Client: Which surface of the target does this nanobody cover?

Consultant: A face built mostly of strands, with an aromatic patch and charged residues nearby, on a CPXCG motif-containing cysteine-rich protein from Bacillota. All structures and binding effects here come from a prediction model, not from experiments.

Client: Here is the target: MERTIGQNVKVSKDSTGAFISVDWVCPVCGEYNSGFYFTSNIDEVTTHFEVDHECDHCQEMVTIECSDPDVLF

And the starting nanobody: EVQLVESGGGLVQAGGSLRLSCAASGFTVRTNFMYWYRQAPGKQRVVVASIYGRSSIYYSNSVKGRFTISRDNAKNTVYLQMNSLKPEDTAVYYCARLSDTGDGLETHWGQGTQVTVSS

Predicted complex (target, then binder):
Amino acid sequence: MERTIGQNVKVSKDSTGAFISVDWVCPVCGEYNSGFYFTSNIDEVTTHFEVDHECDHCQEMVTIECSDPDVLF
Amino acid sequence: EVQLVESGGGLVQAGGSLRLSCAASGFTVRTNFMYWYRQAPGKQRVVVASIYGRSSIYYSNSVKGRFTISRDNAKNTVYLQMNSLKPEDTAVYYCARLSDTGDGLETHWGQGTQVTVSS
């Protein structure tokens, strides 16, 4: 599975889970993705985490590496 | 002005079906992260389904296989089809939008629609 570095990572957590916004460039097709994702597993969303998602353009599964600077504070 | 108006709730017997609608204004559902959450009295809210972009759809384990989220971009409306309803699905259901304000994420939600499932 190809990997890429996510950019502009934003996270909002509450009692239901974590909402994630991340921009990424597909390493397979080169197309830009503006991703919004949700997980009920709040504890998995820390200062560094990964999202696996298919590219909207080529449908290849990609691991997006995410660092959330707001969690570091 | 962003507005979300839920409808389609009601009383239904266990095993029945309901379709909730969420009419949106002030933004376009096609390009926004849209979700449904529910809250029973005295309980924490729970996200049950979300839809974003072409292929990003989430379902909680408690509704997976029974509920379907969808949208009609021409009507700027999000739907939640609820099949095989159980008494445990009784709650107020809210349609919500998650948006990126540049500095963080912001949520907007409607006033909710009551779903009551009798055994």

How do they meet?

Consultant: I number each chain sequentially, without an antibody scheme. Binder Phe33, Tyr35, Leu98 and Leu105 gather around target Phe19, while binder Tyr52 rests on target Phe36 and binder Tyr58 on target Phe38. Binder Asp100 forms a salt bridge with target Lys10. Each variant is built on and compared with the baseline, the best design so far.

Client: What happens if the binder takes tyrosine 58 to phenylalanine and aspartate 100 to tryptophan?

Consultant: The variant ranks worse. It keeps a ring at 58 but gives up the charge that pairs with target Lys10. The model cannot place it reliably, so its new contacts are unknown.

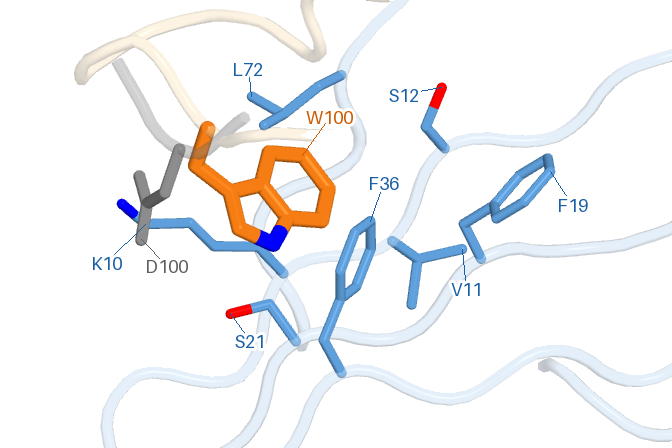
Aspartate 100 to tryptophan near target Lys10, Phe19 and Phe36, with the old side chain gray, the new one orange and target residues blue. Here and below, any dashes link polar atoms that lie close in one sampled model; only those that persist from model to model count as bonds in the text.

Client: And serine 56 to threonine, tyrosine 58 to phenylalanine and threonine 107 to serine?

Consultant: These are predicted to be beneficial, and all three enter the baseline. In CDR2, Ser56 only grazes the target, whereas Thr56 lies against target Tyr37 and His53 and hydrogen-bonds to the histidine. Position 58 still meets target Phe38, and 107 has no lasting contact either way. Threonine's extra methyl plausibly improves the fit, though that edit is not isolated.

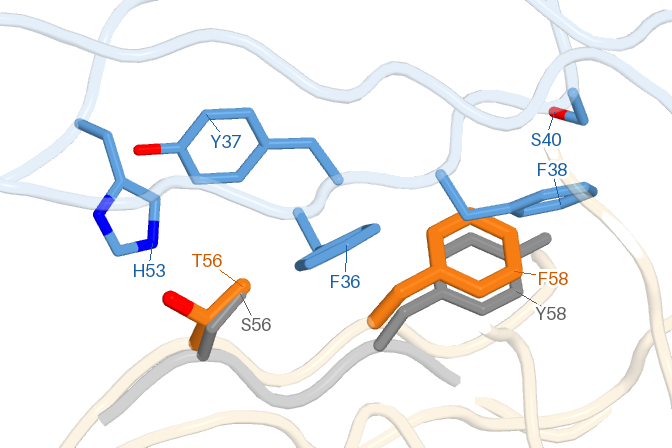
Serine 56 to threonine and tyrosine 58 to phenylalanine, beside target Tyr37, Phe38 and His53.

Client: What about tyrosine 52 to valine, phenylalanine 58 to glycine and glycine 102 to leucine?

Consultant: By the model, that is far less likely to bind. No dependable complex emerges. The edits remove the rings covering target Phe36 and Phe38, plus Tyr52's hydrogen bond to the backbone of target Ser34, which may explain the drop.

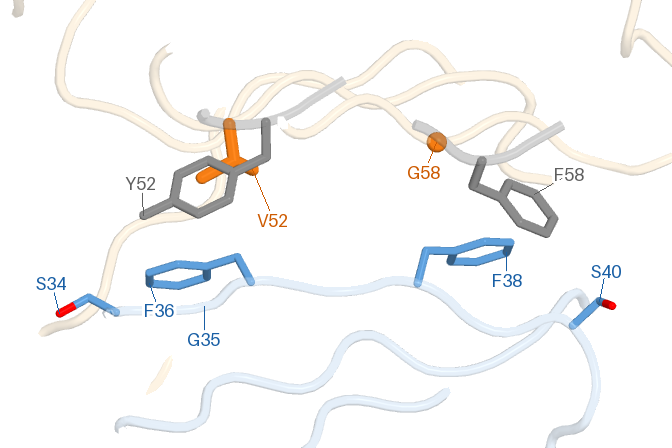
Tyrosine 52 to valine and phenylalanine 58 to glycine, with target Ser34, Phe36 and Phe38.

Client: Isoleucine 57 to threonine with aspartate 100 to tryptophan?

Consultant: It ranks far worse. Binder Ile57 makes no steady contact, so losing the salt bridge to target Lys10 is the more visible change. With the placement uncertain, I cannot say what the tryptophan touches.

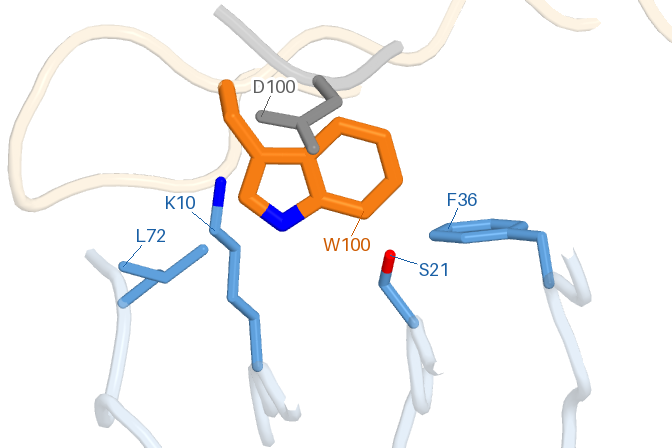
Aspartate 100 to tryptophan, with target Lys10, Ser21, Phe36 and Leu72.

Client: How do glycine 102 to glutamine and leucine 105 to phenylalanine fare?

Consultant: The pair is predicted to be deleterious. In CDR3, Gly102 just brushes target Lys10, while Leu105 nestles against target Lys10, Val11, Ser12, Phe19 and Ser21. Larger side chains might crowd this spot, but there is no trustworthy structure to check.

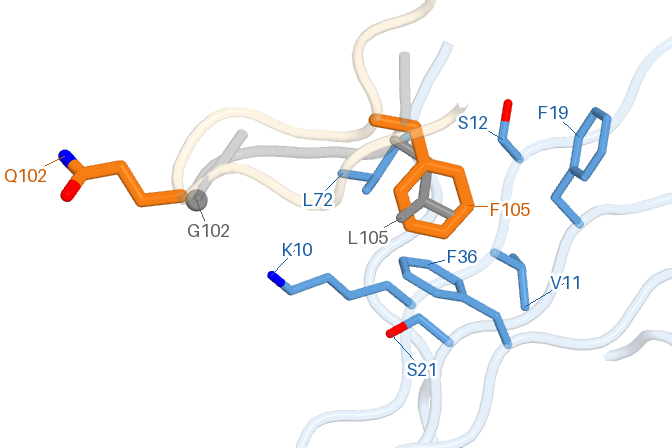
Leucine 105 to phenylalanine and glycine 102 to glutamine, near target Lys10, Ser12 and Phe19.

Client: Take phenylalanine 58 to leucine, aspartate 103 to tryptophan and leucine 105 to glutamine.

Consultant: That variant ranks far worse, with no settled binding position. It removes the ring beside target Phe38, adds bulk near target Leu72 and puts a polar amide where leucine covers target Phe19. Any of these could contribute.

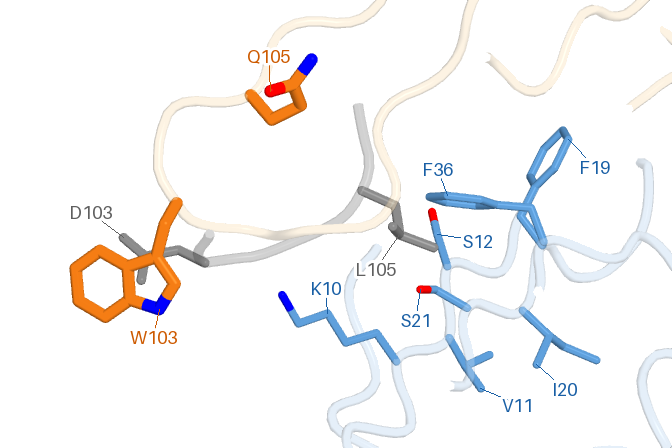
Leucine 105 to glutamine and aspartate 103 to tryptophan, overlaid on the baseline pose near target Lys10 and Phe19.

Client: Serine 99 to alanine together with aspartate 100 to tryptophan?

Consultant: The model finds binding far less likely. Binder Ser99 has no regular partner on the target, and Asp100's salt bridge is again removed. The new contacts are unresolved, leaving the cause open.

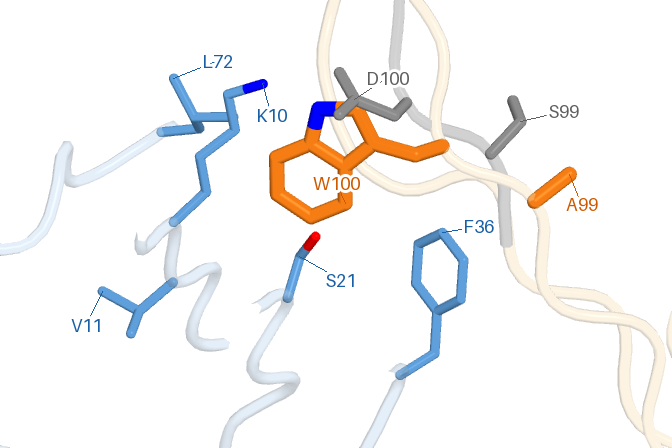
Aspartate 100 to tryptophan and serine 99 to alanine, beside target Lys10, Ser21 and Phe36.

Client: What of threonine 56 to asparagine, aspartate 103 to serine and leucine 105 to valine?

Consultant: They are predicted to be strongly deleterious. Thr56's fit against target His53 may change, and valine may be too short to match leucine's reach toward target Phe19. Both are inferences, since the model offers no reliable arrangement.

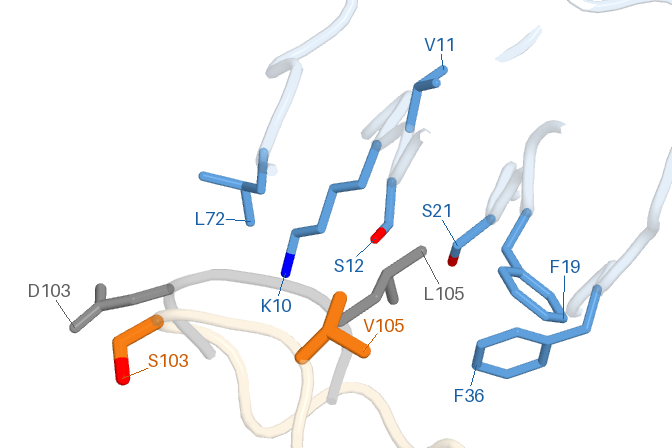
Leucine 105 to valine and aspartate 103 to serine, overlaid on the baseline pose near target Phe19 and Leu72.

Client: Isoleucine 57 to threonine, phenylalanine 58 to tyrosine and aspartate 103 to serine?

Consultant: The prediction is neutral, so the baseline stays. Position 57 still lacks a steady contact, Tyr58 covers target Phe38 as phenylalanine does, and 103 loses only a faint touch on target Leu72.

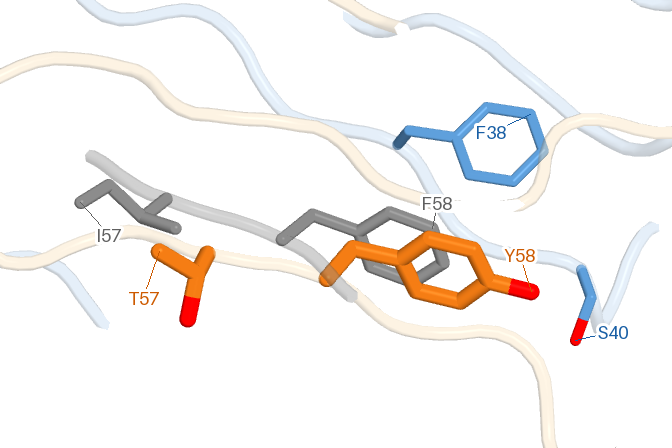
Phenylalanine 58 to tyrosine and isoleucine 57 to threonine, with target Phe38 and Ser40.

Client: And serine 50 to valine, phenylalanine 58 to leucine and aspartate 103 to tryptophan?

Consultant: This ranks far worse and cannot be placed with confidence. Binder Ser50 skims target Phe38 and binder Phe58 leans on it, so two edits alter that ring's surroundings. The bulk at 103 could also matter.

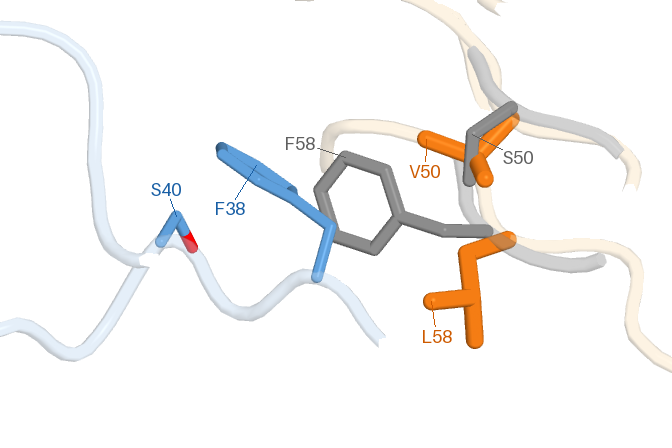
Phenylalanine 58 to leucine and serine 50 to valine, overlaid on the baseline pose by target Phe38 and Ser40.

Client: Consider serine 55 to threonine, threonine 56 to asparagine and phenylalanine 58 to tyrosine.

Consultant: It ranks about the same and is not kept. Thr55 preserves the hydrogen bond to target Glu54. Asn56 gives up target Tyr37 and the bond to target His53, but still touches that histidine and bonds to the backbone of target Phe36. Tyr58 stays on target Phe38, and binder Leu105 gains target Ile20. Similar polar groups appear exchangeable here.

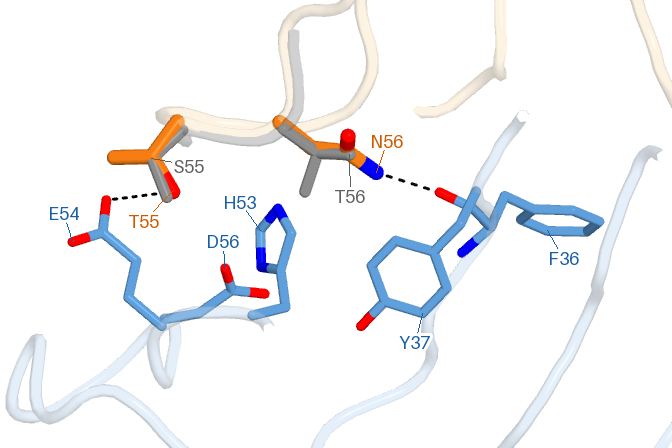
Threonine 56 to asparagine and serine 55 to threonine, with target Phe36, His53 and Glu54.

Client: Arginine 54 to serine plus glycine 102 to tyrosine?

Consultant: Binding becomes far less likely, by the model. Serine probably cannot reach the backbone of target Asp56 as arginine does, and tyrosine may strain CDR3 near target Lys10. No dependable structure separates these explanations.

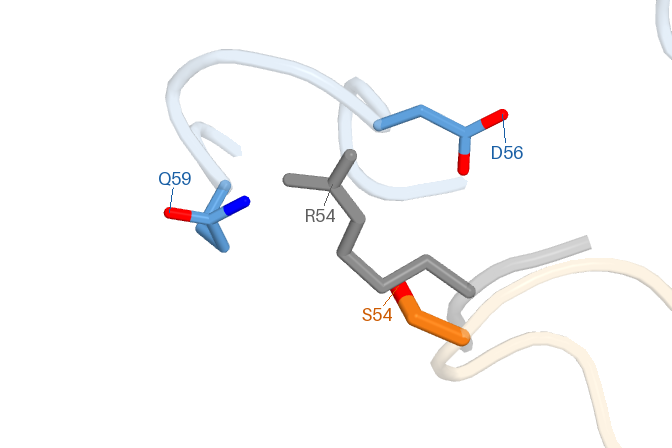
Arginine 54 to serine, overlaid on the baseline pose near target Asp56 and Gln59.

Client: What about phenylalanine 58 to tyrosine with aspartate 103 to serine?

Consultant: That pair is predicted to be neutral, leaving the baseline unchanged. Either ring meets target Phe38, and Asp103's slight contact with target Leu72 seems dispensable. Since Asn56 and Ser103 both occur in neutral variants, Val105 becomes the likelier culprit in the earlier variant combining all three.

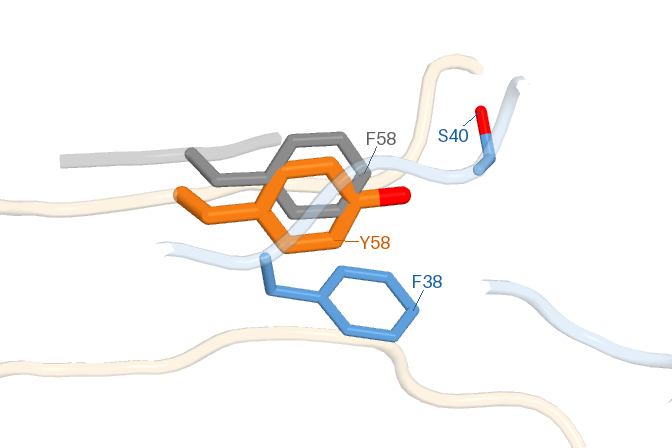
Phenylalanine 58 to tyrosine, beside target Phe38 and Ser40.

Client: Serine 55 to lysine, phenylalanine 58 to tryptophan and leucine 105 to isoleucine?

Consultant: Together they rank far worse, with no clear bound position. Lysine could in principle pair with target Glu54, and the other edits keep hydrophobic groups by target Phe38 and Phe19, so shape may matter as much as chemical class.

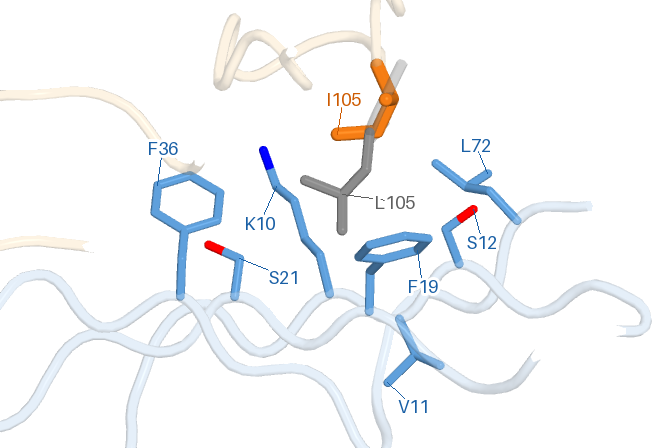
Leucine 105 to isoleucine, overlaid on the baseline pose near target Lys10, Ser12 and Phe19.

Client: How about serine 55 to asparagine, phenylalanine 58 to valine and leucine 105 to aspartate?

Consultant: The predicted effect is strongly deleterious. The new contacts are uncertain, but valine offers target Phe38 less surface, and burying a charge against target Phe19 should be costly. The hydrogen bond to target Glu54 may also suffer.

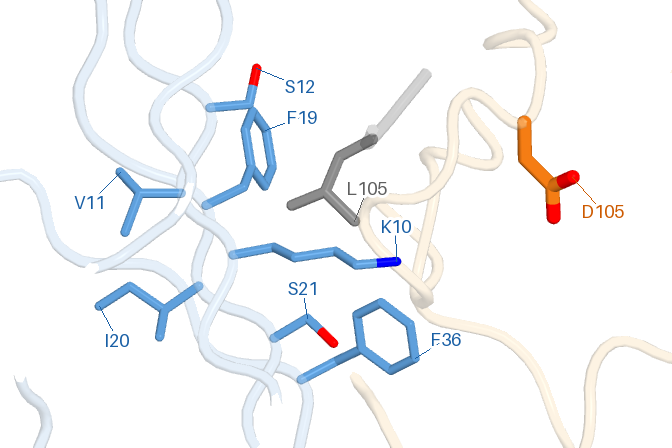
Leucine 105 to aspartate, overlaid on the baseline pose near target Lys10, Phe19 and Ser21.

Client: Arginine 54 to asparagine, serine 55 to proline and leucine 98 to isoleucine?

Consultant: This variant is far less likely to bind, according to the model, which finds no convincing placement. The edits shorten the partner of target Asp56, remove the hydroxyl by target Glu54 and reshape a side chain touching target Phe19 and Phe36. Their effects cannot be separated.

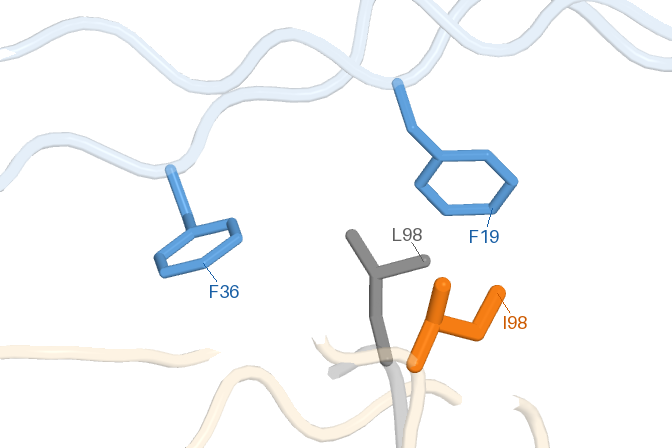
Leucine 98 to isoleucine, overlaid on the baseline pose by target Phe19 and Phe36.

Client: And tyrosine 35 to isoleucine with aspartate 100 to tryptophan?

Consultant: It ranks far better and becomes the baseline. Ile35, in CDR1, keeps the contact with target Phe19. Trp100 trades the salt bridge for broad packing across target Lys10, Val11, Ser12, Phe19, Ile20, Ser21, Phe36 and Leu72. Binder Leu105 gains a backbone-to-backbone hydrogen bond with target Phe73, and binder Arg54 settles against target Asp56. Binder Phe33, Gln44 and Tyr52 lose contacts with target Tyr37, Ser15 and Gly35, respectively.

Every variant with both Trp100 and Tyr35 ranks worse than its baseline, so the smaller isoleucine may make room for the indole. That remains an inference, as neither edit appears alone.

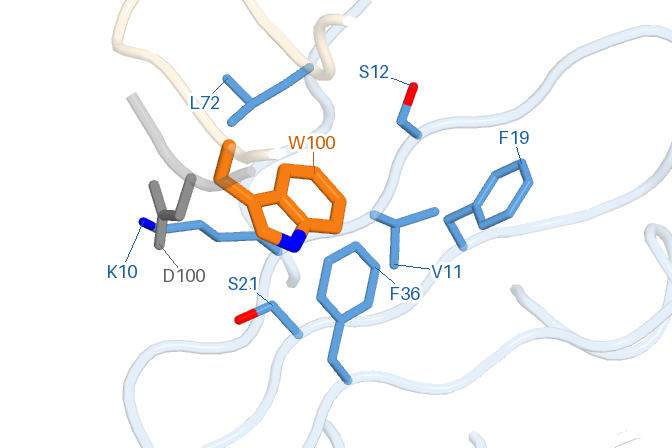
Aspartate 100 to tryptophan, among target Lys10, Phe19, Phe36 and Leu72.

Client: Tyrosine 52 to leucine with phenylalanine 58 to histidine?

Consultant: These are predicted to be strongly deleterious, and the complex is poorly defined. Leucine lacks the hydroxyl to bond with the backbone of target Ser34, and the more polar histidine may suit target Phe38 less well.

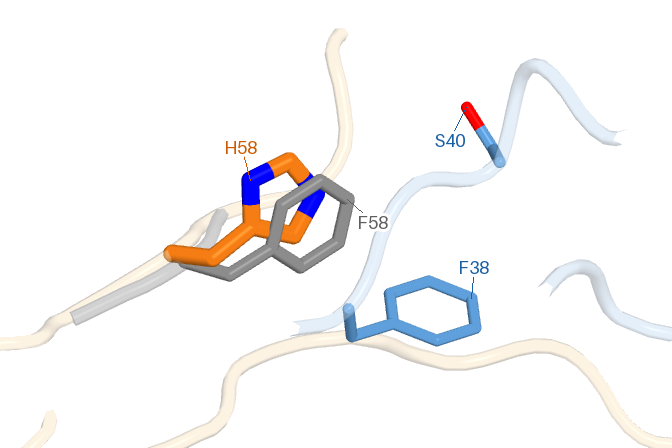
Phenylalanine 58 to histidine, overlaid on the baseline pose by target Phe38 and Ser40.

Client: Which design comes out best overall?

Consultant: The one carrying Ile35, Thr56, Phe58, Trp100 and Ser107. It ranks far better than the start, with a confidently predicted interface. Its sequence is: EVQLVESGGGLVQAGGSLRLSCAASGFTVRTNFMIWYRQAPGKQRVVVASIYGRSTIFYSNSVKGRFTISRDNAKNTVYLQMNSLKPEDTAVYYCARLSWTGDGLESHWGQGTQVTVSS

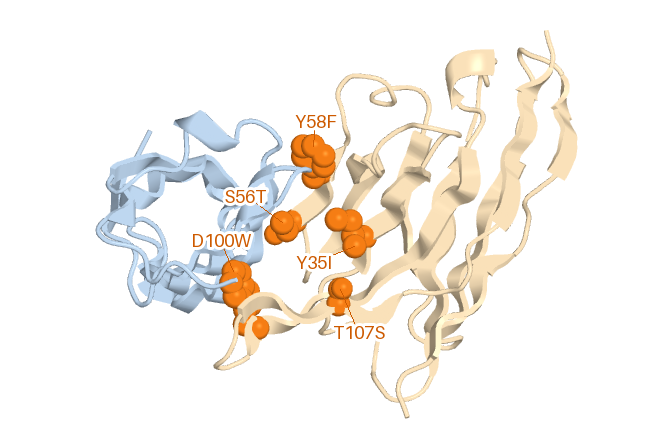
The final complex, with the target pale blue, the binder pale orange and side chains that differ from the start as orange spheres.

Client: So what does this target want from a binder?

Consultant: The predictions favor well-fitted hydrophobic cover for target Phe19, Phe36 and Phe38. On the binder, that means Trp100 together with Ile35, supported by Phe33, Leu98 and Leu105, with tyrosine at 52 and phenylalanine or tyrosine at 58. They also favor small hydrogen-bonding side chains at 55 and 56, facing target Glu54 and His53.

They disfavor Trp100 while Tyr35 remains. Every variant replacing binder Tyr52, Arg54, Gly102 or Leu105, or taking 58 beyond those two rings, also ranks worse. Those edits always come with others, so they are risks to avoid rather than individually established causes.